Substitutions in a nanobody directed at a Chloroflexota BON domain protein

The surface covered by this nanobody was largely helical, with alanines and leucines lying beside a tyrosine and a proline, and polar and charged side chains around them. It belongs to a BON domain-containing protein from Chloroflexota. All structures and outcomes here came from computational prediction, and real binding may differ.

Target: MTSPSTIEQTADAVRRALASYPPFRHAAAETAVKTSADRIELYGFVRSEAIANSALALARATAGNVAVTSKLIVDNVLEMEASQRLAADSRTAAFPLRVNAYLGRITIVGVLPAAARKTALDIVQGIPGCGPWRRRKCL

Starting nanobody: EVQLVESGGGLVQAGESLRLSCAASGSISSYLFVGWYRQPPGKQREGVAAILSDGYEWYAESVKGRFAISKANAKNTVYLQMNSLRPEDTAVYYCKVWNKAASYWGQGTQVTVSS

Computed backbone of the complex, before any changes:
Amino acid sequence: MTSPSTIEQTADAVRRALASYPPFRHAAAETAVKTSADRIELYGFVRSEAIANSALALARATAGNVAVTSKLIVDNVLEMEASQRLAADSRTAAFPLRVNAYLGRITIVGVLPAAARKTALDIVQGIPGCGPWRRRKCL
Amino acid sequence: EVQLVESGGGLVQAGESLRLSCAASGSISSYLFVGWYRQPPGKQREGVAAILSDGYEWYAESVKGRFAISKANAKNTVYLQMNSLRPEDTAVYYCKVWNKAASYWGQGTQVTVSS
């Protein structure tokens, strides 16, 4: 059984291990490590699925017997989800839009009437993981 | 499914070296993690060293500079070179591979370091 103080010590070790991982040192990730009674959870944004997978693998190696789960959001997955939602909504579907994401910051590129702009932003802001964890934006 | 068999453990004196091998029954090149854990007497299993899918090598603080992990994908084998061994390195050493779907463990090999 892992005590609460052991979990916090383990989370600190995970934070240090991730901070030393080159994609993290080179700003390809913005993440947080949170603890609960019986596990460590990874939150935030990474540039690629490979980075997300490696971050989870590294965290698990560091954490030993402590369970680690991931809620990391990957930029290219976020771009795909945003593009699909914009294409599926009749109010935005008619416009040739491109979506770019950088560490969860979404940019919609294209020609869009003023009346549809708020709708496009609302659609993108409704994607899971764009909640209060990132105080500033998914935009 | 993959089976993992560790070898190369034994009894050595402090300051000596050992090389552990982990032979896999199938390809290890697609796993997110290939690496080594150890379980010291009376303690929880702990991570020792790993190679991630992007080639990044991770080491526990207690072994940095003394241990080196490597793999030979053509041989489906993971190695752990253990130099400057200390009595606190005494443990059963396990090989592990992991992807998002599953983990696979070896049976372990005993390493005992006497002073």

Residues are numbered sequentially along each chain, not by an antibody scheme. Every design was built on the running best, initially the starting nanobody.

1. With L52Y and W58S in place, the binder appeared in the model to underperform the running best by a wide margin. In CDR2, Leu52 had rested against the target's Tyr21 and Ser54, while Trp58 covered its Leu58, Ala61 and Thr62. The variant could not be placed reliably. Tyrosine may have crowded the first site, and serine would leave the second largely bare.

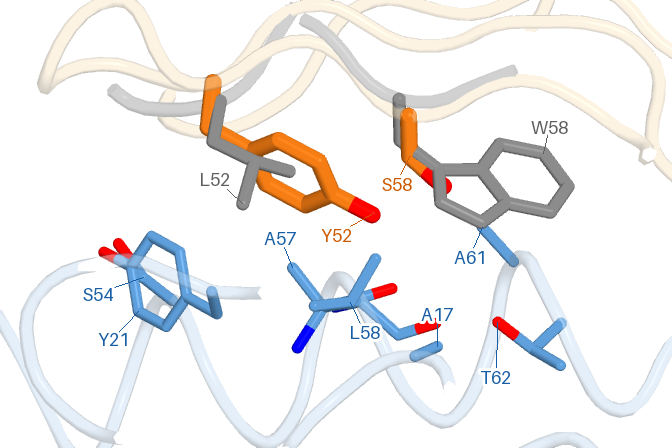
L52Y and W58S overlaid on the earlier pose near Tyr21, Leu58 and Ala61, with old side chains gray, new ones orange and target residues blue. Here and below, any dashes link polar atoms that lie close in one sampled model; only those that persist from model to model count as bonds in the text.

2. Predicted binding by the L32R/K100R variant trailed far behind that of the running best. Leu32 in CDR1 and Lys100 in CDR3 had both touched the target's Asn53, and the lysine formed a salt bridge with its Glu49. No dependable pose emerged. Arginine retains lysine's charge, but two bulky cations may have been hard to accommodate so close together.

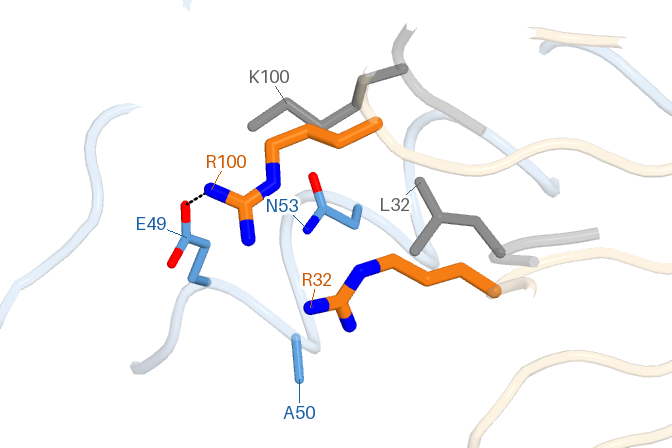
L32R and K100R near the target's Glu49, Ala50 and Asn53.

3. Within the binder, the F33L and Y56F substitutions greatly increased predicted affinity for the target. Phe33 in CDR1 had spanned the target's Ala57 and Ala61, whereas leucine touched only Ala61. Phe56 in CDR2 kept the tyrosine's contacts with target Tyr21, Pro22 and Leu58 and added Ser20. The binder's Leu52 now also reached Ala57 and Leu58, and its framework Tyr37 hydrogen-bonded to the backbone of target Arg60. The smaller residue at 33 perhaps let the binder settle closer. This became the running best.

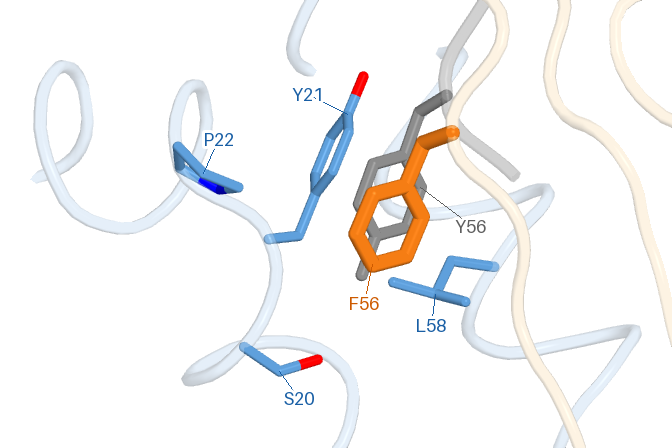
Y56F beside the target's Ser20, Tyr21, Pro22 and Leu58.

4. With L32E and S53L in place, the binder was predicted roughly to match the running best. Glu32 lay against the target's Asn53, as leucine had. The binder's Ser53, in CDR2, had only grazed target Ser54, and Leu53 made no lasting contact. Neither substitution was kept.

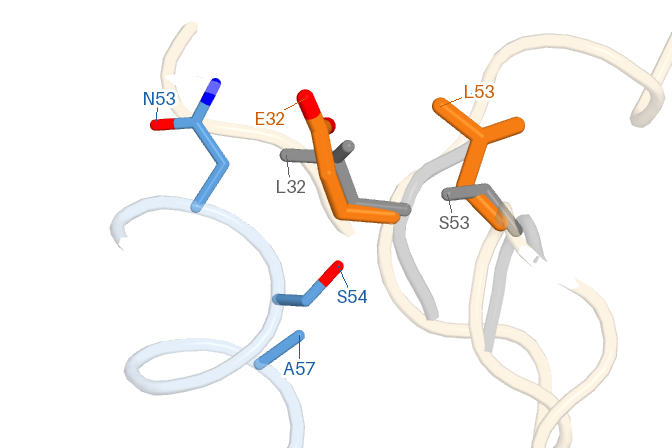
L32E and S53L near the target's Asn53, Ser54 and Ala57.

5. Modelled binding by the L32E/A102S variant fell far below that of the running best. Glu32 again met the target's Asn53, and CDR3 residue 102 had no stable contact in either form. However, the binder's Leu52 lost target Ala57 and Leu58, and its Tyr37 exchanged the hydrogen bond to Arg60 for contact with Ala61. This suggested a shifted pose, though the contacts did not reveal why.

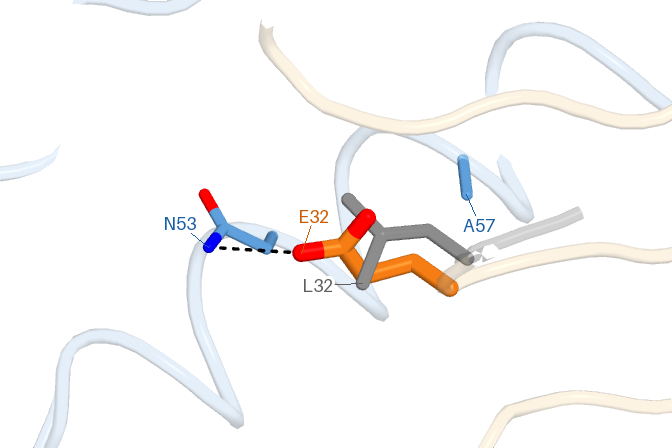
L32E beside the target's Asn53 and Ala57.

6. Together, L32E and K100P sharply decreased the binder's predicted affinity. Both new residues touched the target's Asn53, but proline could not replace the lysine's salt bridge to Glu49. The binder's Tyr37 gained contact with target Ala61 while its Leu33 lost it, and Leu52 left Ala57 and Leu58. Removing a positive charge and adding a negative one probably suited this acidic edge poorly.

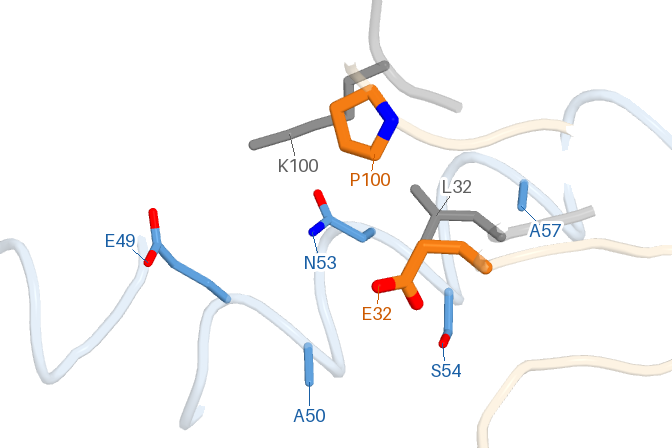
L32E and K100P near the target's Glu49, Asn53 and Ala57.

7. With N99S and K100P in CDR3, the binder was expected to underperform the running best. Neither Asn99 nor Ser99 engaged the target steadily, and Pro100 again kept target Asn53 but forfeited the salt bridge. Binder Gln44 picked up target Asn65, but Leu33 lost Ala61, Leu52 lost Ala57, and Tyr37 lost its hydrogen bond. A second decline with proline suggested that the lysine mattered, although it was never changed alone.

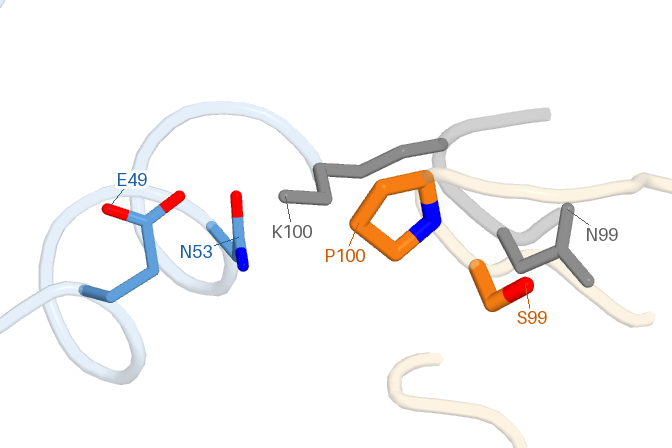
N99S and K100P with the target's Glu49 and Asn53.

8. Computed binding by the L32E/A101E variant was much weaker than that of the running best. Glu32 only brushed the target's Asn53, Ser54 and Ala57, and CDR3 residue 101 had no steady contact before or after. Binder Leu52 lost target Ala57, while Tyr37 gained Ala61. Extra negative charge may have been unwelcome near the target's Glu49, though Glu32 had been tolerated in design 4.

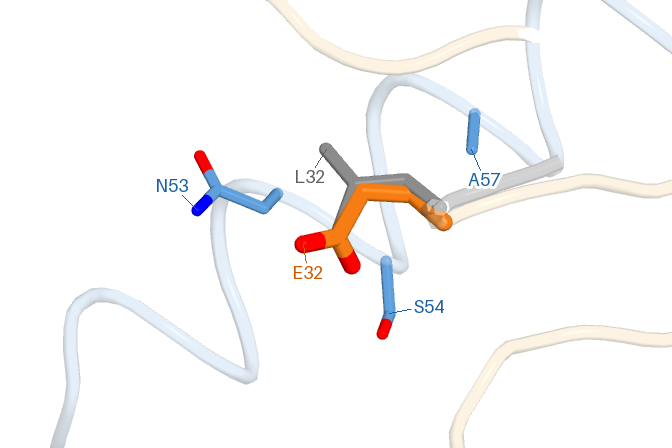
L32E beside the target's Asn53, Ser54 and Ala57.

9. Within the binder, F56A and W58N greatly reduced predicted affinity. The two CDR2 rings had covered the target from Ser20, Tyr21 and Pro22 across Leu58 to Ala61 and Thr62. Without them, no reliable complex was obtained, probably because a methyl group and a short amide bury so little of this mostly nonpolar patch.

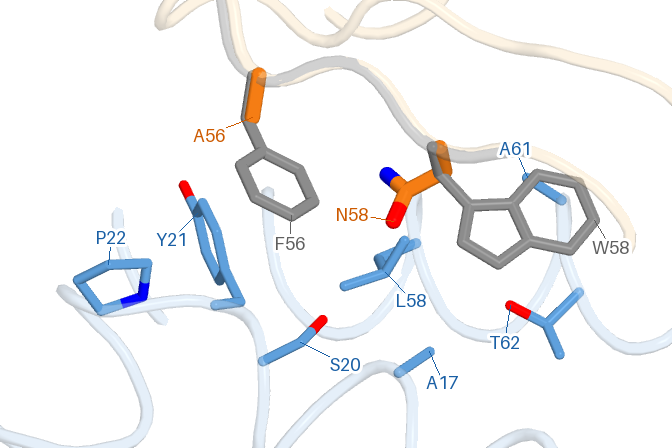
F56A and W58N overlaid on the earlier pose near the target's Tyr21, Pro22, Leu58 and Ala61.

10. With F56L and W58F in place, the modelled binder fell well short of the running best. Both replacements were hydrophobic but smaller than the rings that had shared the target's Leu58, and the pose became uncertain. Hydrophobicity alone seemed insufficient, with at least one position needing its original size or shape.

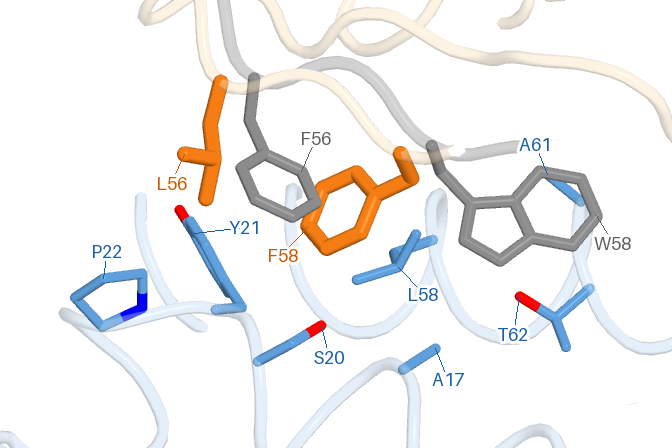
F56L and W58F near the target's Tyr21, Pro22, Leu58 and Ala61.

11. Predicted binding by the L33R/F56M variant lagged far behind that of the running best, with no trustworthy placement. Arginine introduced a long, charged side chain where leucine had met the target's Ala61, near Arg60. Methionine replaced the flat ring against target Tyr21 and Pro22 with a flexible chain. Either could have been responsible.

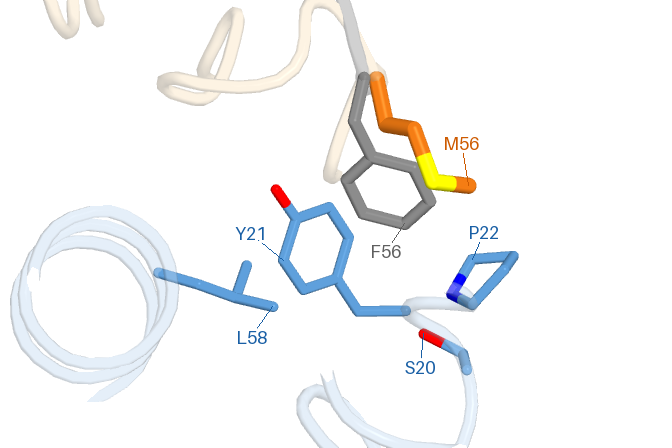
F56M overlaid on the earlier pose beside the target's Ser20, Tyr21, Pro22 and Leu58.

12. The L33I and D54Q substitutions lowered the binder's computed affinity substantially and left its pose unresolved. Asp54 in CDR2 had both touched and hydrogen-bonded to the target's Tyr21, a geometry that the longer, neutral glutamine might not reproduce. Isoleucine branches nearer the backbone than leucine and may have fitted less well over target Ala61.

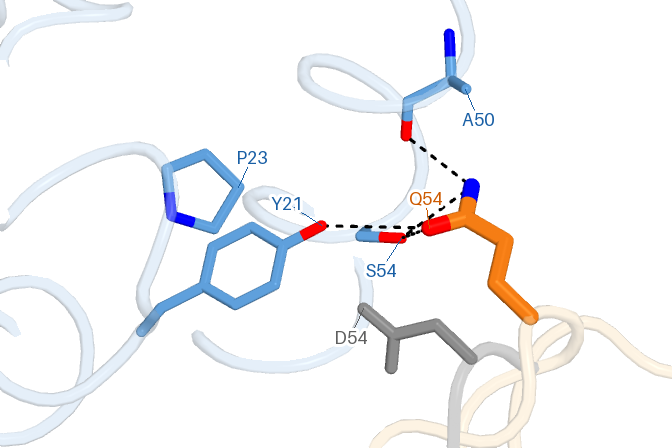
D54Q near the target's Tyr21, Pro23 and Ser54.

13. With L52G and D54G in place, the binder was predicted to fare far worse than the running best, and it found no convincing pose. Glycines removed the side chain nestled among the target's Tyr21, Ser54, Ala57 and Leu58, along with the aspartate that bonded to Tyr21. They probably also loosened CDR2.

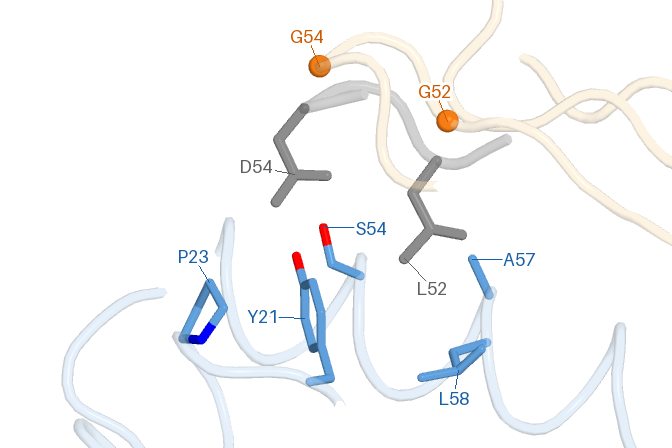
L52G and D54G overlaid on the earlier pose near the target's Tyr21, Ser54, Ala57 and Leu58.

14. Expected binding by the L52F/D54N variant was far poorer than that of the running best, again without a reliable pose. Phenylalanine, like tyrosine earlier, may have been too large for the leucine's niche. Asparagine preserved the aspartate's size but lacked its charge, which might have weakened the hydrogen bond to the target's Tyr21.

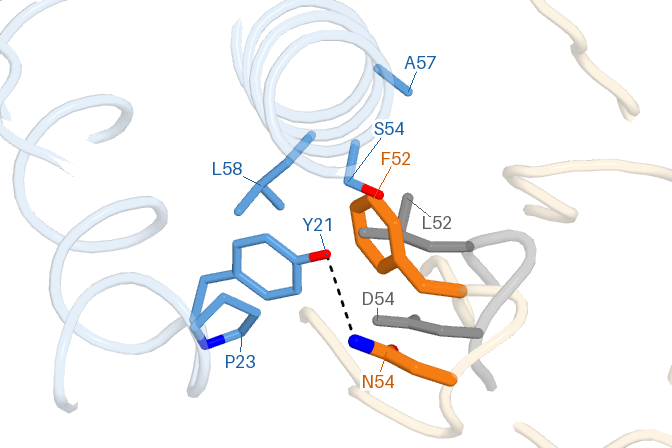
L52F and D54N near the target's Tyr21, Ser54, Ala57 and Leu58.

15. Within the binder, S53L and F56Y increased predicted affinity. The restored Tyr56 hydrogen-bonded to the backbone of target Ser20 while still lying against Tyr21, Pro22 and Leu58. Binder Leu53 gave up the serine's marginal contact with target Ser54 and made no stable one. The hydrogen bond was the visible explanation, but an indirect contribution from Leu53 remained possible. Tyrosine's return also pointed to F33L as the likelier source of the gain in design 3. This became the running best.

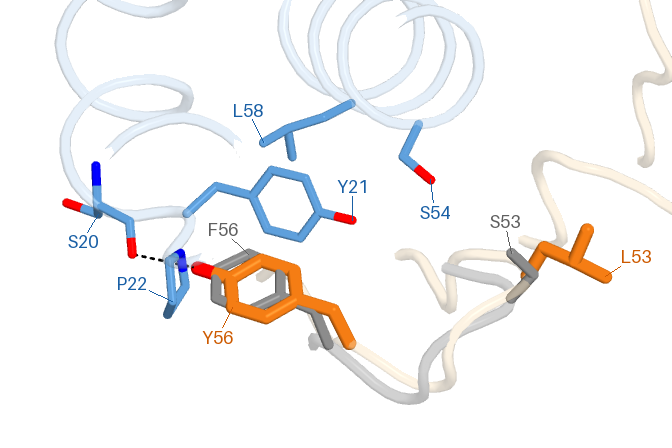
S53L and F56Y near the target's Ser20, Tyr21, Pro22, Ser54 and Leu58.

16. With L32N and L33V in CDR1, the binder appeared in the model to underperform the running best considerably. Asn32 only skimmed the target's Asn53 and Ala57, and the shorter Val33 met Ala57 instead of Ala61. Binder Leu52 lost Ala57, and Tyr56 lost target Leu58. Binder Lys96 no longer sat near the like-charged target Arg60, but any relief was apparently outweighed by poorer packing.

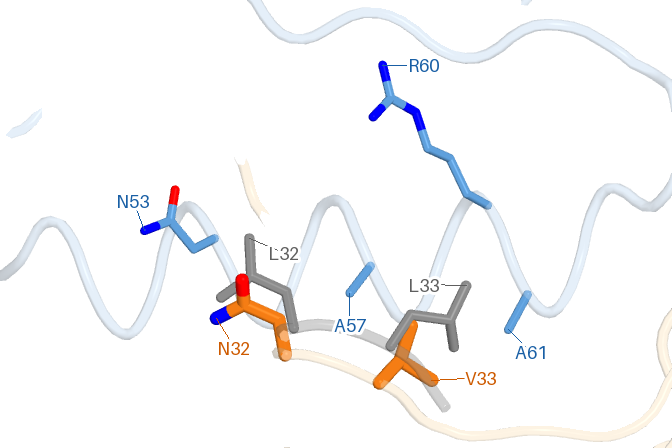
L32N and L33V near the target's Asn53, Ala57, Arg60 and Ala61.

Design 15 was the best overall. It differed from the starting nanobody only by F33L and S53L, and it had a confidently modelled interface and much stronger predicted binding.

Final nanobody: EVQLVESGGGLVQAGESLRLSCAASGSISSYLLVGWYRQPPGKQREGVAAILLDGYEWYAESVKGRFAISKANAKNTVYLQMNSLRPEDTAVYYCKVWNKAASYWGQGTQVTVSS

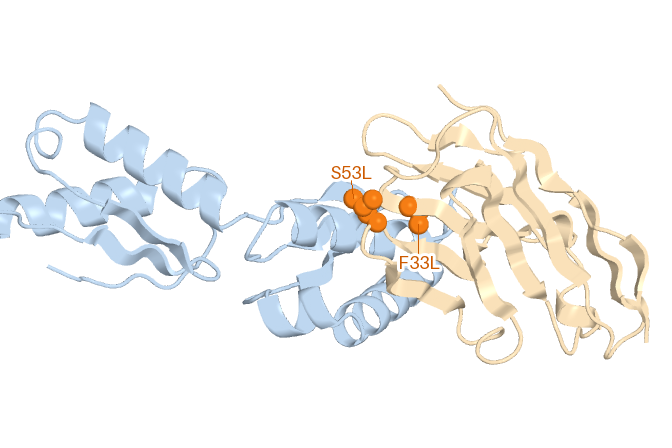
The final complex, with the target pale blue, the binder pale orange and the side chains that differ from the start as orange spheres.

The predictions favored a closely fitted nonpolar center: leucine at binder position 33 over the target's Ala61, leucine at 52 between its Tyr21 and Ala57, and tryptophan at 58 across its Leu58, Ala61 and Thr62. The binder's Trp98, never varied, covered target Leu56, Ala57 and Arg60. Position 56 called for an aromatic ring, with tyrosine also offering a hydrogen bond to the target's Ser20 backbone.

Around that center, the models favored binder Asp54 bonded to target Tyr21, Lys100 paired with Glu49 and bonded to Asn53, and Leu32 against Asn53. Framework Tyr37 and Arg45 added hydrogen bonds to the target backbone at Arg60 and Asn65. Since substitutions came in pairs, individual effects remained inferences, but the predictions argued against rings or glycine at binder position 52, small or nonaromatic residues at 56, shrinking Trp58, replacing Leu33, Asp54 or Lys100, and, in most pairings, charged or polar residues at 32.